Engineer: The target is a lipoprotein from Flavobacterium.

Target sequence: MKYRIFVKLFLISFVVGCSNSNTTNKFLLKIDSVIQETDSIHVFYTTNSTIEFNEKASFWKKVNGSSKNQKIEFLFPDTILPKQIRMDLGNNINQQEIVLNKVDFQYKNKSFSLQGKEIYYYFRIDESVTELDKELGTLKRRDSLQARGPSLYPKGDNLFNKLSKFQND

Starting binder sequence: NKFIDEVEKNINELEKEVKKHKGLEPVKNIRRKGKVLAAFLDFLASENKDDEEIQKEAKRLERRLEKLLKKVEKELKKLEKEEQ

Predicted starting complex, target first:
């Protein structure tokens, strides 16, 4: 009579849940940036594919100056799921060159991050007011007399397509 | 890590530029670029706290960059005196 007790306990340890996904119903934009002088960032949005931005679909965020990278969060209103985003990185005429290291998008349990050069697959500069050093990831005003800071627009359809898929059920 | 590799490439170029510079404004530009690279290394380290290889590489490149920026500050002081 054969008997064998090979209980090969494949210990699939149940990992303690470590999910830290964003569970809010709000869209969250985050950037990592060095902004040396205190300033205000103006974020514009549309909820379709147009890039015809206006003041009624926008908000400001004050940023305290620092020589170090800081994470700046832009929480969108509850009912707003942006599909196009413009960022005007300041209105302080005395602002120095801005370093933009990372852009993050988060909605519910989904996130999408752009670091360094990856940012410019989805954003383009407004060349009339903005100078970009792609190798260093730095932005400055094109004219030292302009108050409007460096301005980033959606690049083609790339941002629209990504944000649309990001927000699908 | 491609971001670390890109920083190292940029440091290499700045080291060449400091040897070949042609006046005050190019050296000021090297200082500017060096400071931006330092800020990006600090960001990379903060984003990758539990990656020992990235921590080691970032620290190595920060030391190289510190040495470069010290040379650049000395050269700036010399050049600014010459313009007075």
């Amino acid at each position: 009579m054969k008997y064998r007790i090979f209980v090969k306990l494949f210990l699939i340890s149940f990992v303690v849940g470590c999910s830290n996904s964003n569970t809010t119903n709000k869209f969250l934009l985050k950037i990592d940036s060095v902004i040396q002088e205190t300033d205000s960032i103006h974020v514009f949005y549309t909820t379709n594919s147009t890039i015809e931005f206006n003041e009624k679909a926008s908000f400001w965020k004050k940023v305290n100056g620092s020589s170090k990278n800081q994470k700046i969060e832009f929480l969108f209103p509850d009912t707003i799921l942006p599909k196009q985003i413009r960022m005007d990185l300041g209105n302080n005429i005395n602002q120095q060159e801005i370093v933009l290291n990372k852009v993050d998008f988060q909605y519910k349990n989904k996130s999408f991050s752009l670091q360094g050069k990856e940012i410019y697959y989805y954003f383009r500069i407004d060349e009339s007011v903005t100078e970009l050093d792609k190798e260093l990831g730095t932005l400055k005003r094109r004219d030292s007399l302009q108050a409007r800071g460096p301005s980033l627009y959606p690049k083609g359809d790339n941002l629209f397509n990504k944000l649309s898929k990001f927000q699908n059920d | 890590n491609k971001f670390i590799d890109e920083v190292e490439k940029n440091i290499n170029e700045l080291e060449k530029e400091v040897k070949k510079h042609k006046g005050l404004e190019p050296v000021k530009n090297i200082r500017r670029k060096g400071k931006v690279l330092a800020a990006f290394l600090d960001f990379l380290a903060s984003e990758n706290k539990d990656d020992e290889e990235i921590q080691k590489e970032a620290k190595r490149l920060e030391r190289r960059l510190e040495k470069l920026l010290k040379k650049v500050e000395k050269e700036l002081k010399k050049l600014e005196k010459e313009e007075q």

Analyst: Every structure and every effect on binding discussed here is computed; none has been measured.

Engineer: The first mutant is E6K + R32P. What do the old residues do?

Analyst: E6, on the binder's helix 1, forms a salt bridge with the target's K117. R32, on helix 2, packs against the target's E97 and forms salt bridges with E97 and D133. The pair of mutations is predicted to be strongly harmful, so the starting design remains the current lead. The model finds no arrangement it trusts, so there are no new contacts to read. A likely reason is charge: K6 would face K117 with the same sign, and P32 cannot pair with acids. The two effects can't be separated.

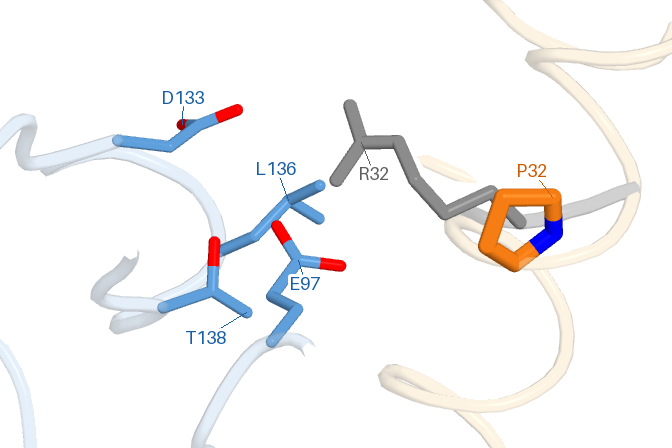
Close-up of R32P laid onto the earlier design's pose, with the old side chain in gray, the new one in orange and target residues E97, D133, L136 and T138 in blue. These views use one predicted model apiece and draw its polar contacts as dashes; only those that persist from model to model count as bonds in the text.

Engineer: Next, on the same lead, K2E + F3Y. Both sit on helix 1.

Analyst: K2 has a salt bridge with the target's E118, and F3 packs on the target's Q115. This mutant is predicted to be harmless, about level with the lead, and it isn't carried forward. E2 has no lasting contact with the target, as expected once an acid replaces the base near E118. Y3 still packs on Q115 and adds hydrogen bonds to E118 and to the backbone of Q115. Perhaps those polar gains offset the lost salt bridge.

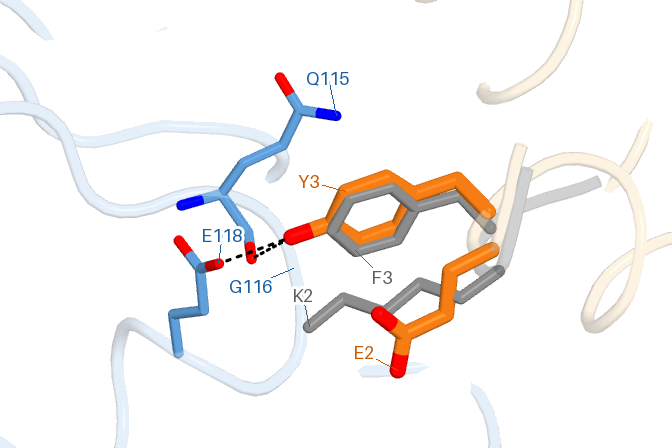
Close-up of K2E and F3Y, with target residues Q115, G116 and E118.

Engineer: Now E6D + A39H. One keeps its charge on a shorter side chain, and the other puts a ring where there was a methyl group.

Analyst: E6 holds its salt bridge with K117. A39, on helix 2, only grazes V34, on a strand of the target. Together the mutations are predicted to stabilize the complex, and this mutant becomes the current lead. D6 keeps the salt bridge with K117, while H39 packs on V34. The binder's F40 also gains packing on the target's G116. The larger side chain at 39 probably helps by covering more of V34, though no variant tests it apart from E6D.

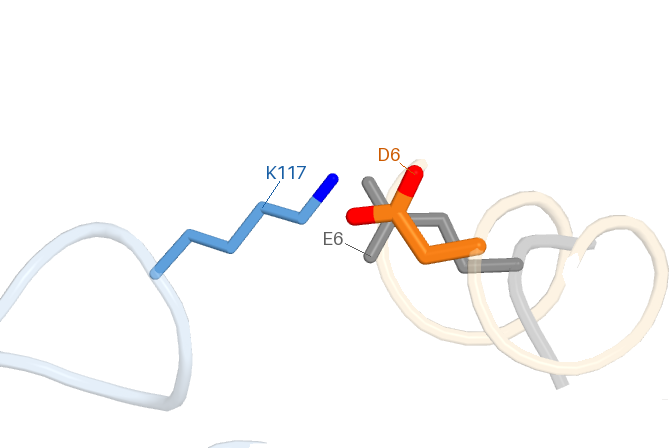
Close-up of E6D, with target residue K117.

Engineer: On that new lead, K33V + N48Y. What is there to lose or gain?

Analyst: K33, on helix 2, packs on L136 in a target loop. N48, in a binder loop, has no steady contact. The double mutant is predicted to destabilize the complex, and the lead stands. Yet V33 still packs on L136, and Y48 gains a hydrogen bond to the target's Q115. The listed contacts don't explain the loss.

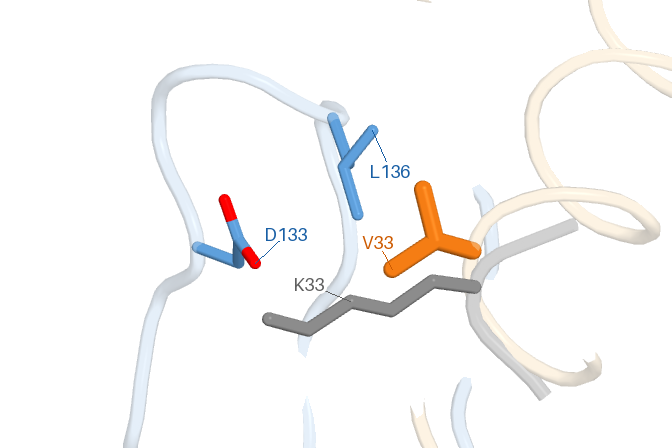
Close-up of K33V, with target residues D133 and L136.

Engineer: Then D6E + E47Q. The first restores the starting residue at 6, and the second removes a charge on helix 2.

Analyst: In the current lead, D6 has its salt bridge with K117, and E47 has one with K102, on a target strand. This mutant is predicted to be harmful, so D6 and E47 stay. E6 now packs on K117 without a salt bridge, and Q47 has only a hydrogen bond to K102. Two charge pairings with target lysines are gone, which probably accounts for the drop, but not for how much each one matters.

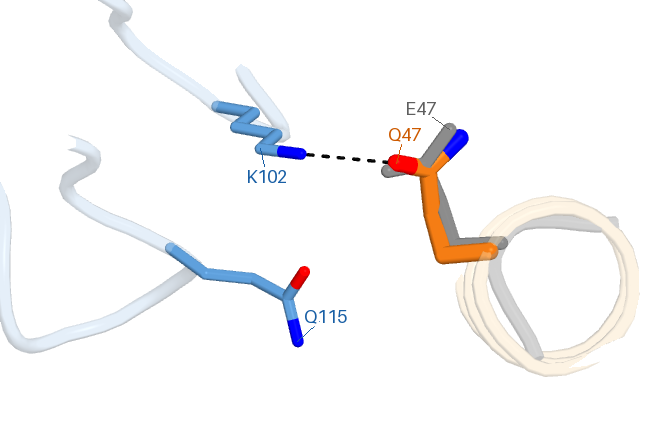
Close-up of E47Q, with target residues K102 and Q115.

Engineer: What about K33L + L37V, two neighbors on the same face of helix 2?

Analyst: Both old residues pack on the target's L136. The mutant is predicted to be strongly harmful, and the current lead is kept. No trustworthy pose comes out, so the new contacts are unknown. Valine is smaller than leucine and may cover L136 less well at 37, but K33L came with it, and the blame can't be divided.

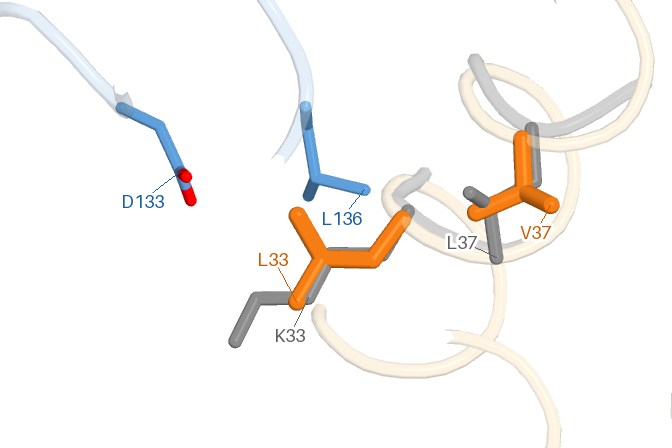
Close-up of K33L and L37V, with target residues D133 and L136.

Engineer: Two aromatic positions on helix 2 come next: F40Y + F43L.

Analyst: F40 packs on the target's N101 and G116. F43 packs on D32, N101, K102 and Q115, a largely polar patch. Changing both is predicted to destabilize the complex severely, and neither mutation is kept. The binder shifts on the target. Y40 packs on V99 and L136 and hydrogen-bonds to the backbone of L136, while L43 reaches only N69 and N101. Binder residues K2 and F3 lose their target contacts, and R32 ends up near K140, a like charge. Leucine's smaller, non-aromatic side chain probably anchors position 43 less well.

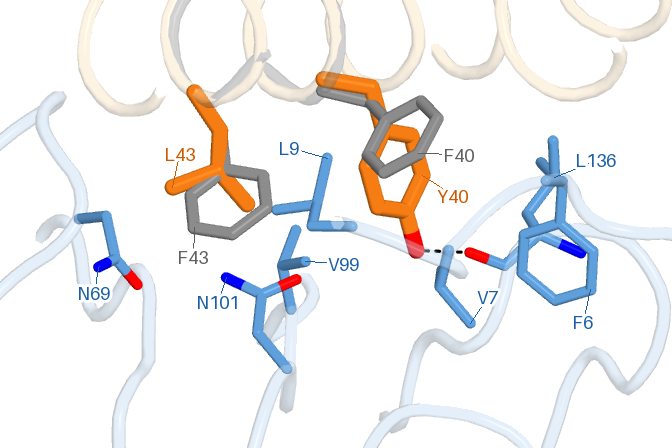
Close-up of F40Y and F43L, with the old binder laid onto the new pose and target residues F6, V7, L9, N69, V99, N101 and L136.

Engineer: The same two positions again, from the unchanged lead, but with F40Q + F43W.

Analyst: The old contacts are those just described. This time the pair is predicted to be helpful, and the mutant becomes the current lead. Q40 hydrogen-bonds to N101 and to the backbone of L136. W43 packs on D32, N69, N101, K102 and Q115, and adds a hydrogen bond to D32. Elsewhere, F3 gains G116 but loses E118, and E47 gains a salt bridge with K71. A plausible reason is that tryptophan offers a broad aromatic surface plus a polar group, which suits this mixed patch. Q40 may contribute too; the two weren't tried apart.

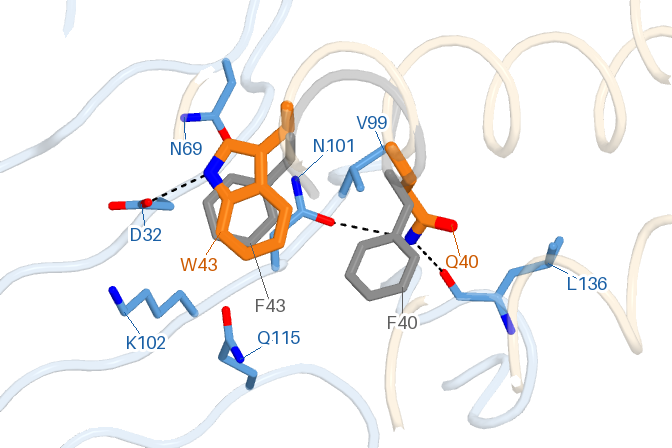
Close-up of F40Q and F43W, with target residues D32, N69, V99, N101, K102, Q115 and L136.

Engineer: With W43 and Q40 in place, K33T + E47N.

Analyst: K33 packs on L136. E47 now bridges to both K71 and K102, despite sitting near the like-charged D32. The mutant is predicted to be harmful, and the lead doesn't change. T33 keeps its packing on L136, and V36 gains some there. N47, however, makes only slight contact with D32, K102 and Q115, and Q40 loses its hydrogen bond to N101. Neutral asparagine can't replace the salt bridges, which is the likeliest cause visible here.

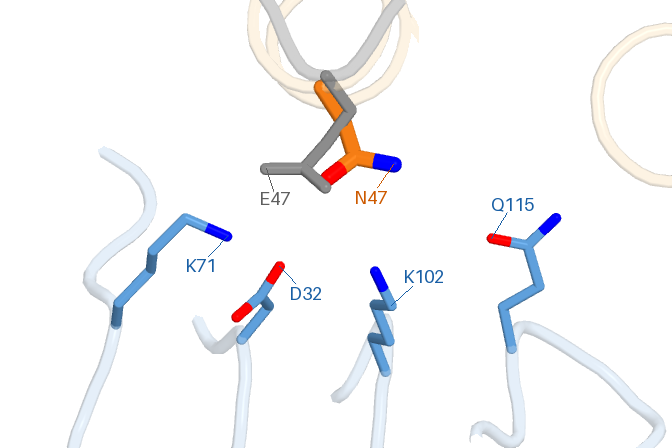
Close-up of E47N, with target residues D32, K71, K102 and Q115.

Engineer: F3Y returns, now joined by K33Y.

Analyst: F3 packs on the target's Q115 and G116, and K33 on L136. The prediction is a large loss of binding, so F3 and K33 remain. The pose shifts: Y3 keeps Q115 but not G116, and Q40 loses N101. Y33 still packs on L136 and even hydrogen-bonds to D133. Since F3Y was harmless beside K2E in an earlier background, K33Y is the likelier culprit, perhaps because its bulky ring is hard to fit. That remains an inference.

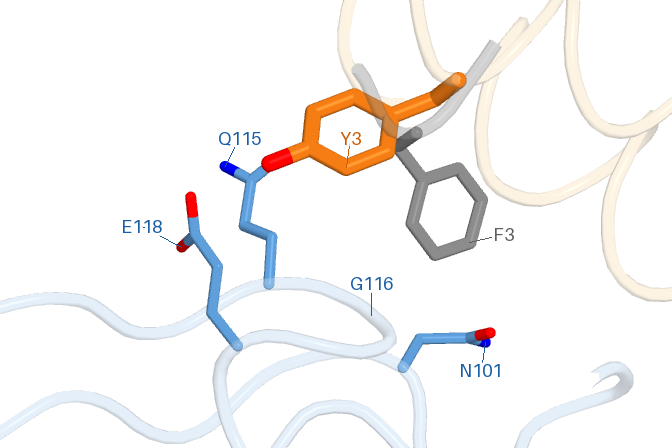
Close-up of F3Y, with target residues N101, Q115, G116 and E118.

Engineer: Now K9P + E47D. The second keeps the negative charge.

Analyst: K9, on helix 1, lies near K117, a like charge. E47 has its salt bridges with K71 and K102. The combination is predicted to destabilize the complex, and the current lead survives. P9 has no steady target contact. D47 holds K102 but not K71, and Q40 again loses N101. Aspartate's shorter side chain may not serve both lysines, though proline can also disturb a helix, so the cause stays open.

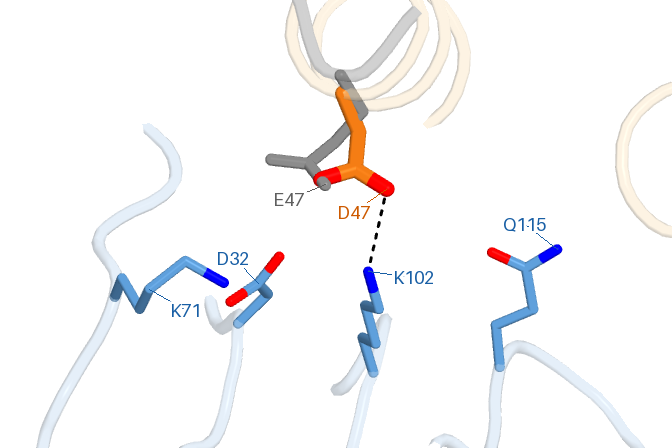
Close-up of E47D, with target residues D32, K71, K102 and Q115.

Engineer: F3H + R32N, one mutation on each helix?

Analyst: F3 packs on Q115 and G116; R32 packs on E97 and forms a salt bridge with it. Binding is predicted to suffer badly, and neither change is adopted. H3 makes only glancing contact with N101, Q115 and G116. N32 keeps a hydrogen bond to E97 but no salt bridge, and Q40 loses N101. Losing the positive charge opposite E97 probably hurts, with the weaker packing at 3 as a possible second cause.

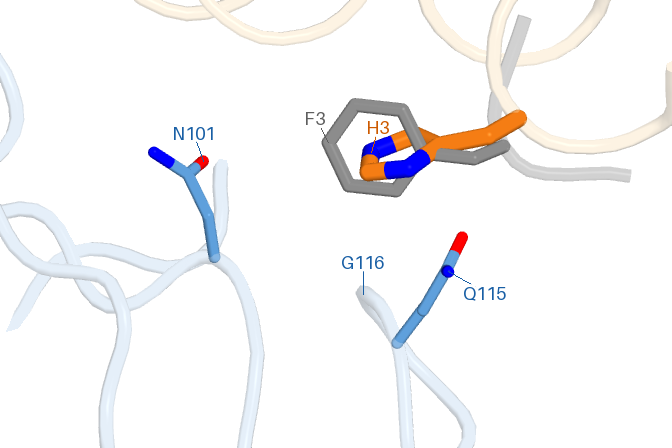
Close-up of F3H, with target residues N101, Q115 and G116.

Engineer: F3H once more, this time with E47A.

Analyst: The old contacts are as before: F3 on Q115 and G116, E47 with K71 and K102. The mutant is predicted to be harmful, and the lead holds. H3 packs on G116 alone, A47 has no steady contact, and Q40 loses N101. Alanine has neither the charge nor the length to engage the two lysines, a likely part of the loss.

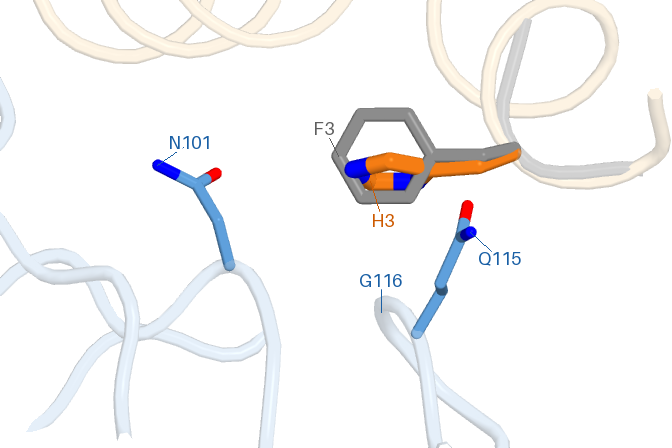
Close-up of F3H in the mutant with E47A, with target residues N101, Q115 and G116.

Engineer: H21Y + N48Y puts tyrosines in two binder loops. Does either old residue touch the target?

Analyst: Neither has a steady contact. The pair is predicted to stabilize the complex, and this mutant is the new current lead. Y48 hydrogen-bonds to Q115, and V36 gains packing on L136. Y21 still touches nothing on the target. The new bond at 48 is the most visible reason, but H21Y wasn't tested alone. N48Y made the same bond beside K33V in a mutant that lost ground, so the bond doesn't guarantee a gain.

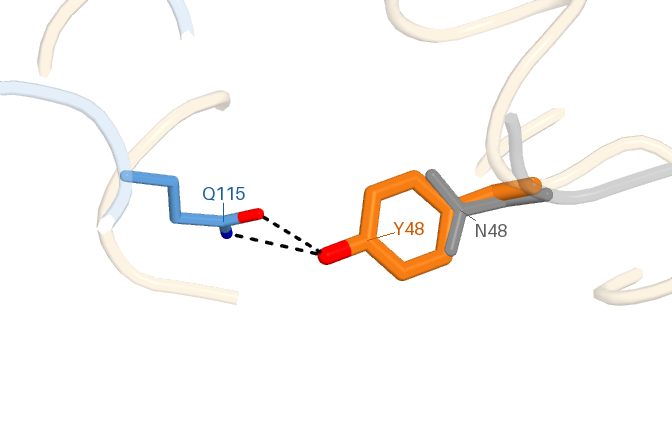
Close-up of N48Y, with target residue Q115.

Engineer: On the lead with both tyrosines, F3P + K33T.

Analyst: F3 now packs on N101, Q115 and G116, and K33 packs on L136. The mutant is predicted to be severely harmful, so both original residues stay. P3 has only a slight touch on Q115, T33 still packs on L136, and Q40 loses N101. Proline lacks phenylalanine's aromatic surface, which probably explains at least part of the damage.

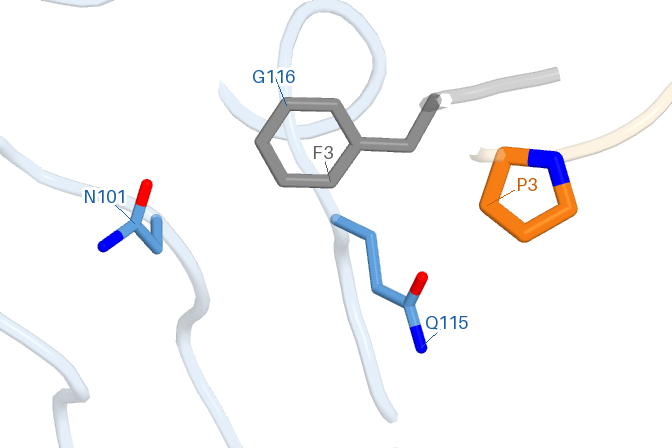
Close-up of F3P, with target residues N101, Q115 and G116.

Engineer: K35R + A38G changes two helix 2 residues. Where do they point?

Analyst: Neither has a steady contact with the target, before or after. The mutations are predicted to be harmless, with no real change, and the lead is left as it was. Q40 does lose its hydrogen bond to N101, which suggests that this bond alone decides little. Keeping the charge at 35 and swapping one small residue for another at 38 fits a neutral result.

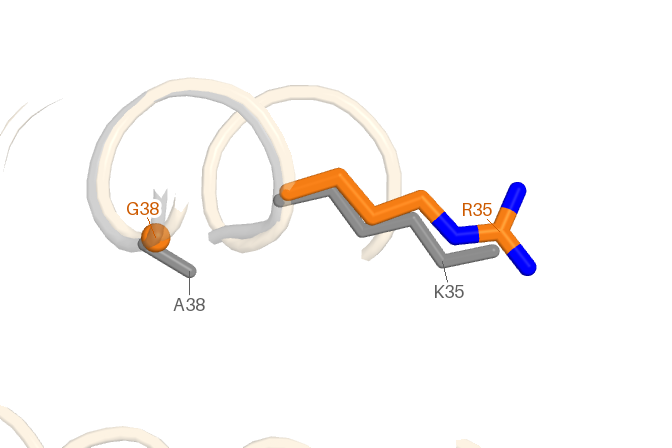
Close-up of K35R and A38G, with no target residue close enough to be drawn.

Engineer: K9I + E47K, the second a full charge reversal?

Analyst: K9 sits near K117, and E47 bridges to K71 and K102. This mutant is predicted to destabilize the complex strongly, and it is dropped. I9 has no steady contact. K47 packs on K102, but with like charges close together. That repulsion, along with the lost salt bridges, is the likely reason, although K9I may add to it.

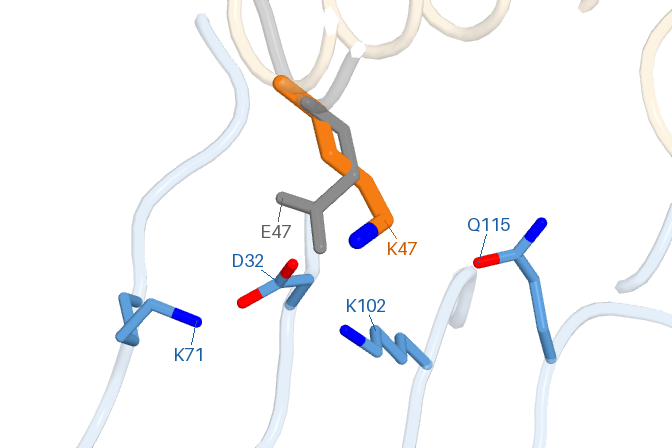
Close-up of E47K, with target residues D32, K71, K102 and Q115.

Engineer: And K9W + Y48Q?

Analyst: K9 is again the lysine near K117, and Y48 holds its hydrogen bond to Q115. The prediction is strongly harmful, and the current lead is retained. W9 only brushes the target's E135, Q48 has no steady contact, and Q40 loses N101. The lost bond at 48 may matter, but the contacts don't show why the drop is so large.

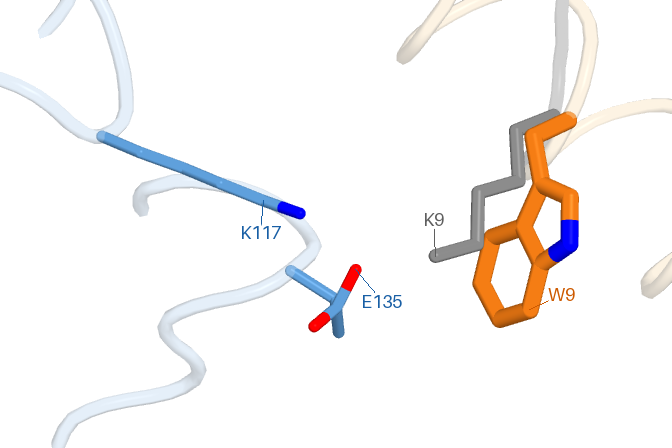
Close-up of K9W, with target residues K117 and E135.

Engineer: So which design ends up best?

Analyst: The lead with both tyrosines. It carries E6D, H21Y, A39H, F40Q, F43W and N48Y, and is predicted to bind far better than the start.

Final binder sequence: NKFIDDVEKNINELEKEVKKYKGLEPVKNIRRKGKVLAHQLDWLASEYKDDEEIQKEAKRLERRLEKLLKKVEKELKKLEKEEQ

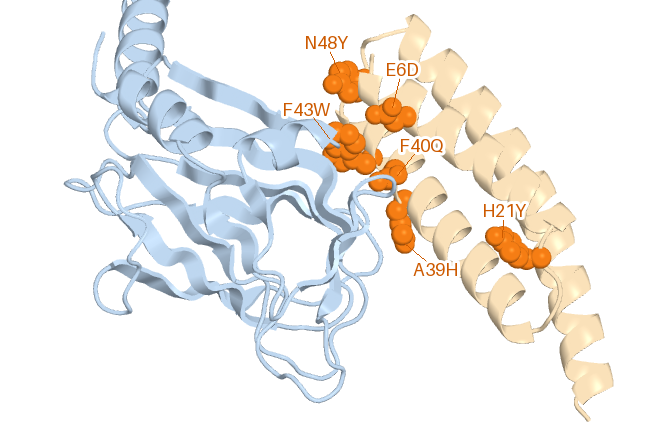
The whole final complex, with the target in pale blue, the binder in pale orange and the side chains that differ from the start as orange spheres.

Engineer: What does this target want from a binder?

Analyst: The predictions favor an acid at 47, long enough to reach both K71 and K102. Glutamine, asparagine, aspartate, alanine and lysine all came out worse there, though always with a second mutation. They also favor a broad aromatic at 43, where tryptophan sits on the strand patch around D32, N101, K102 and Q115; leucine there was part of a large loss.

At 3, an aromatic hydrocarbon ring suits Q115 and G116. Tyrosine may be tolerated, while histidine and proline appeared only in losing pairs. At 32, a positive charge facing E97 looks valuable, and proline or asparagine is best avoided. At 6, an acid suits K117.

Position 33 favors lysine: valine, leucine, threonine and tyrosine all arrived in losing mutants, even where packing on L136 survived, so the contacts don't say why. Leucine at 37 is worth keeping for the same target residue. Lysine at 9 is similar: its replacements all came in losing pairs, for no clear reason.

Histidine at 39, glutamine at 40 and tyrosine at 48 each came in with a favorable pair and made new contacts, so they are sensible choices, but their separate shares are unknown. Above all, avoid placing a positive charge against the target's lysines or giving up one that faces its acids.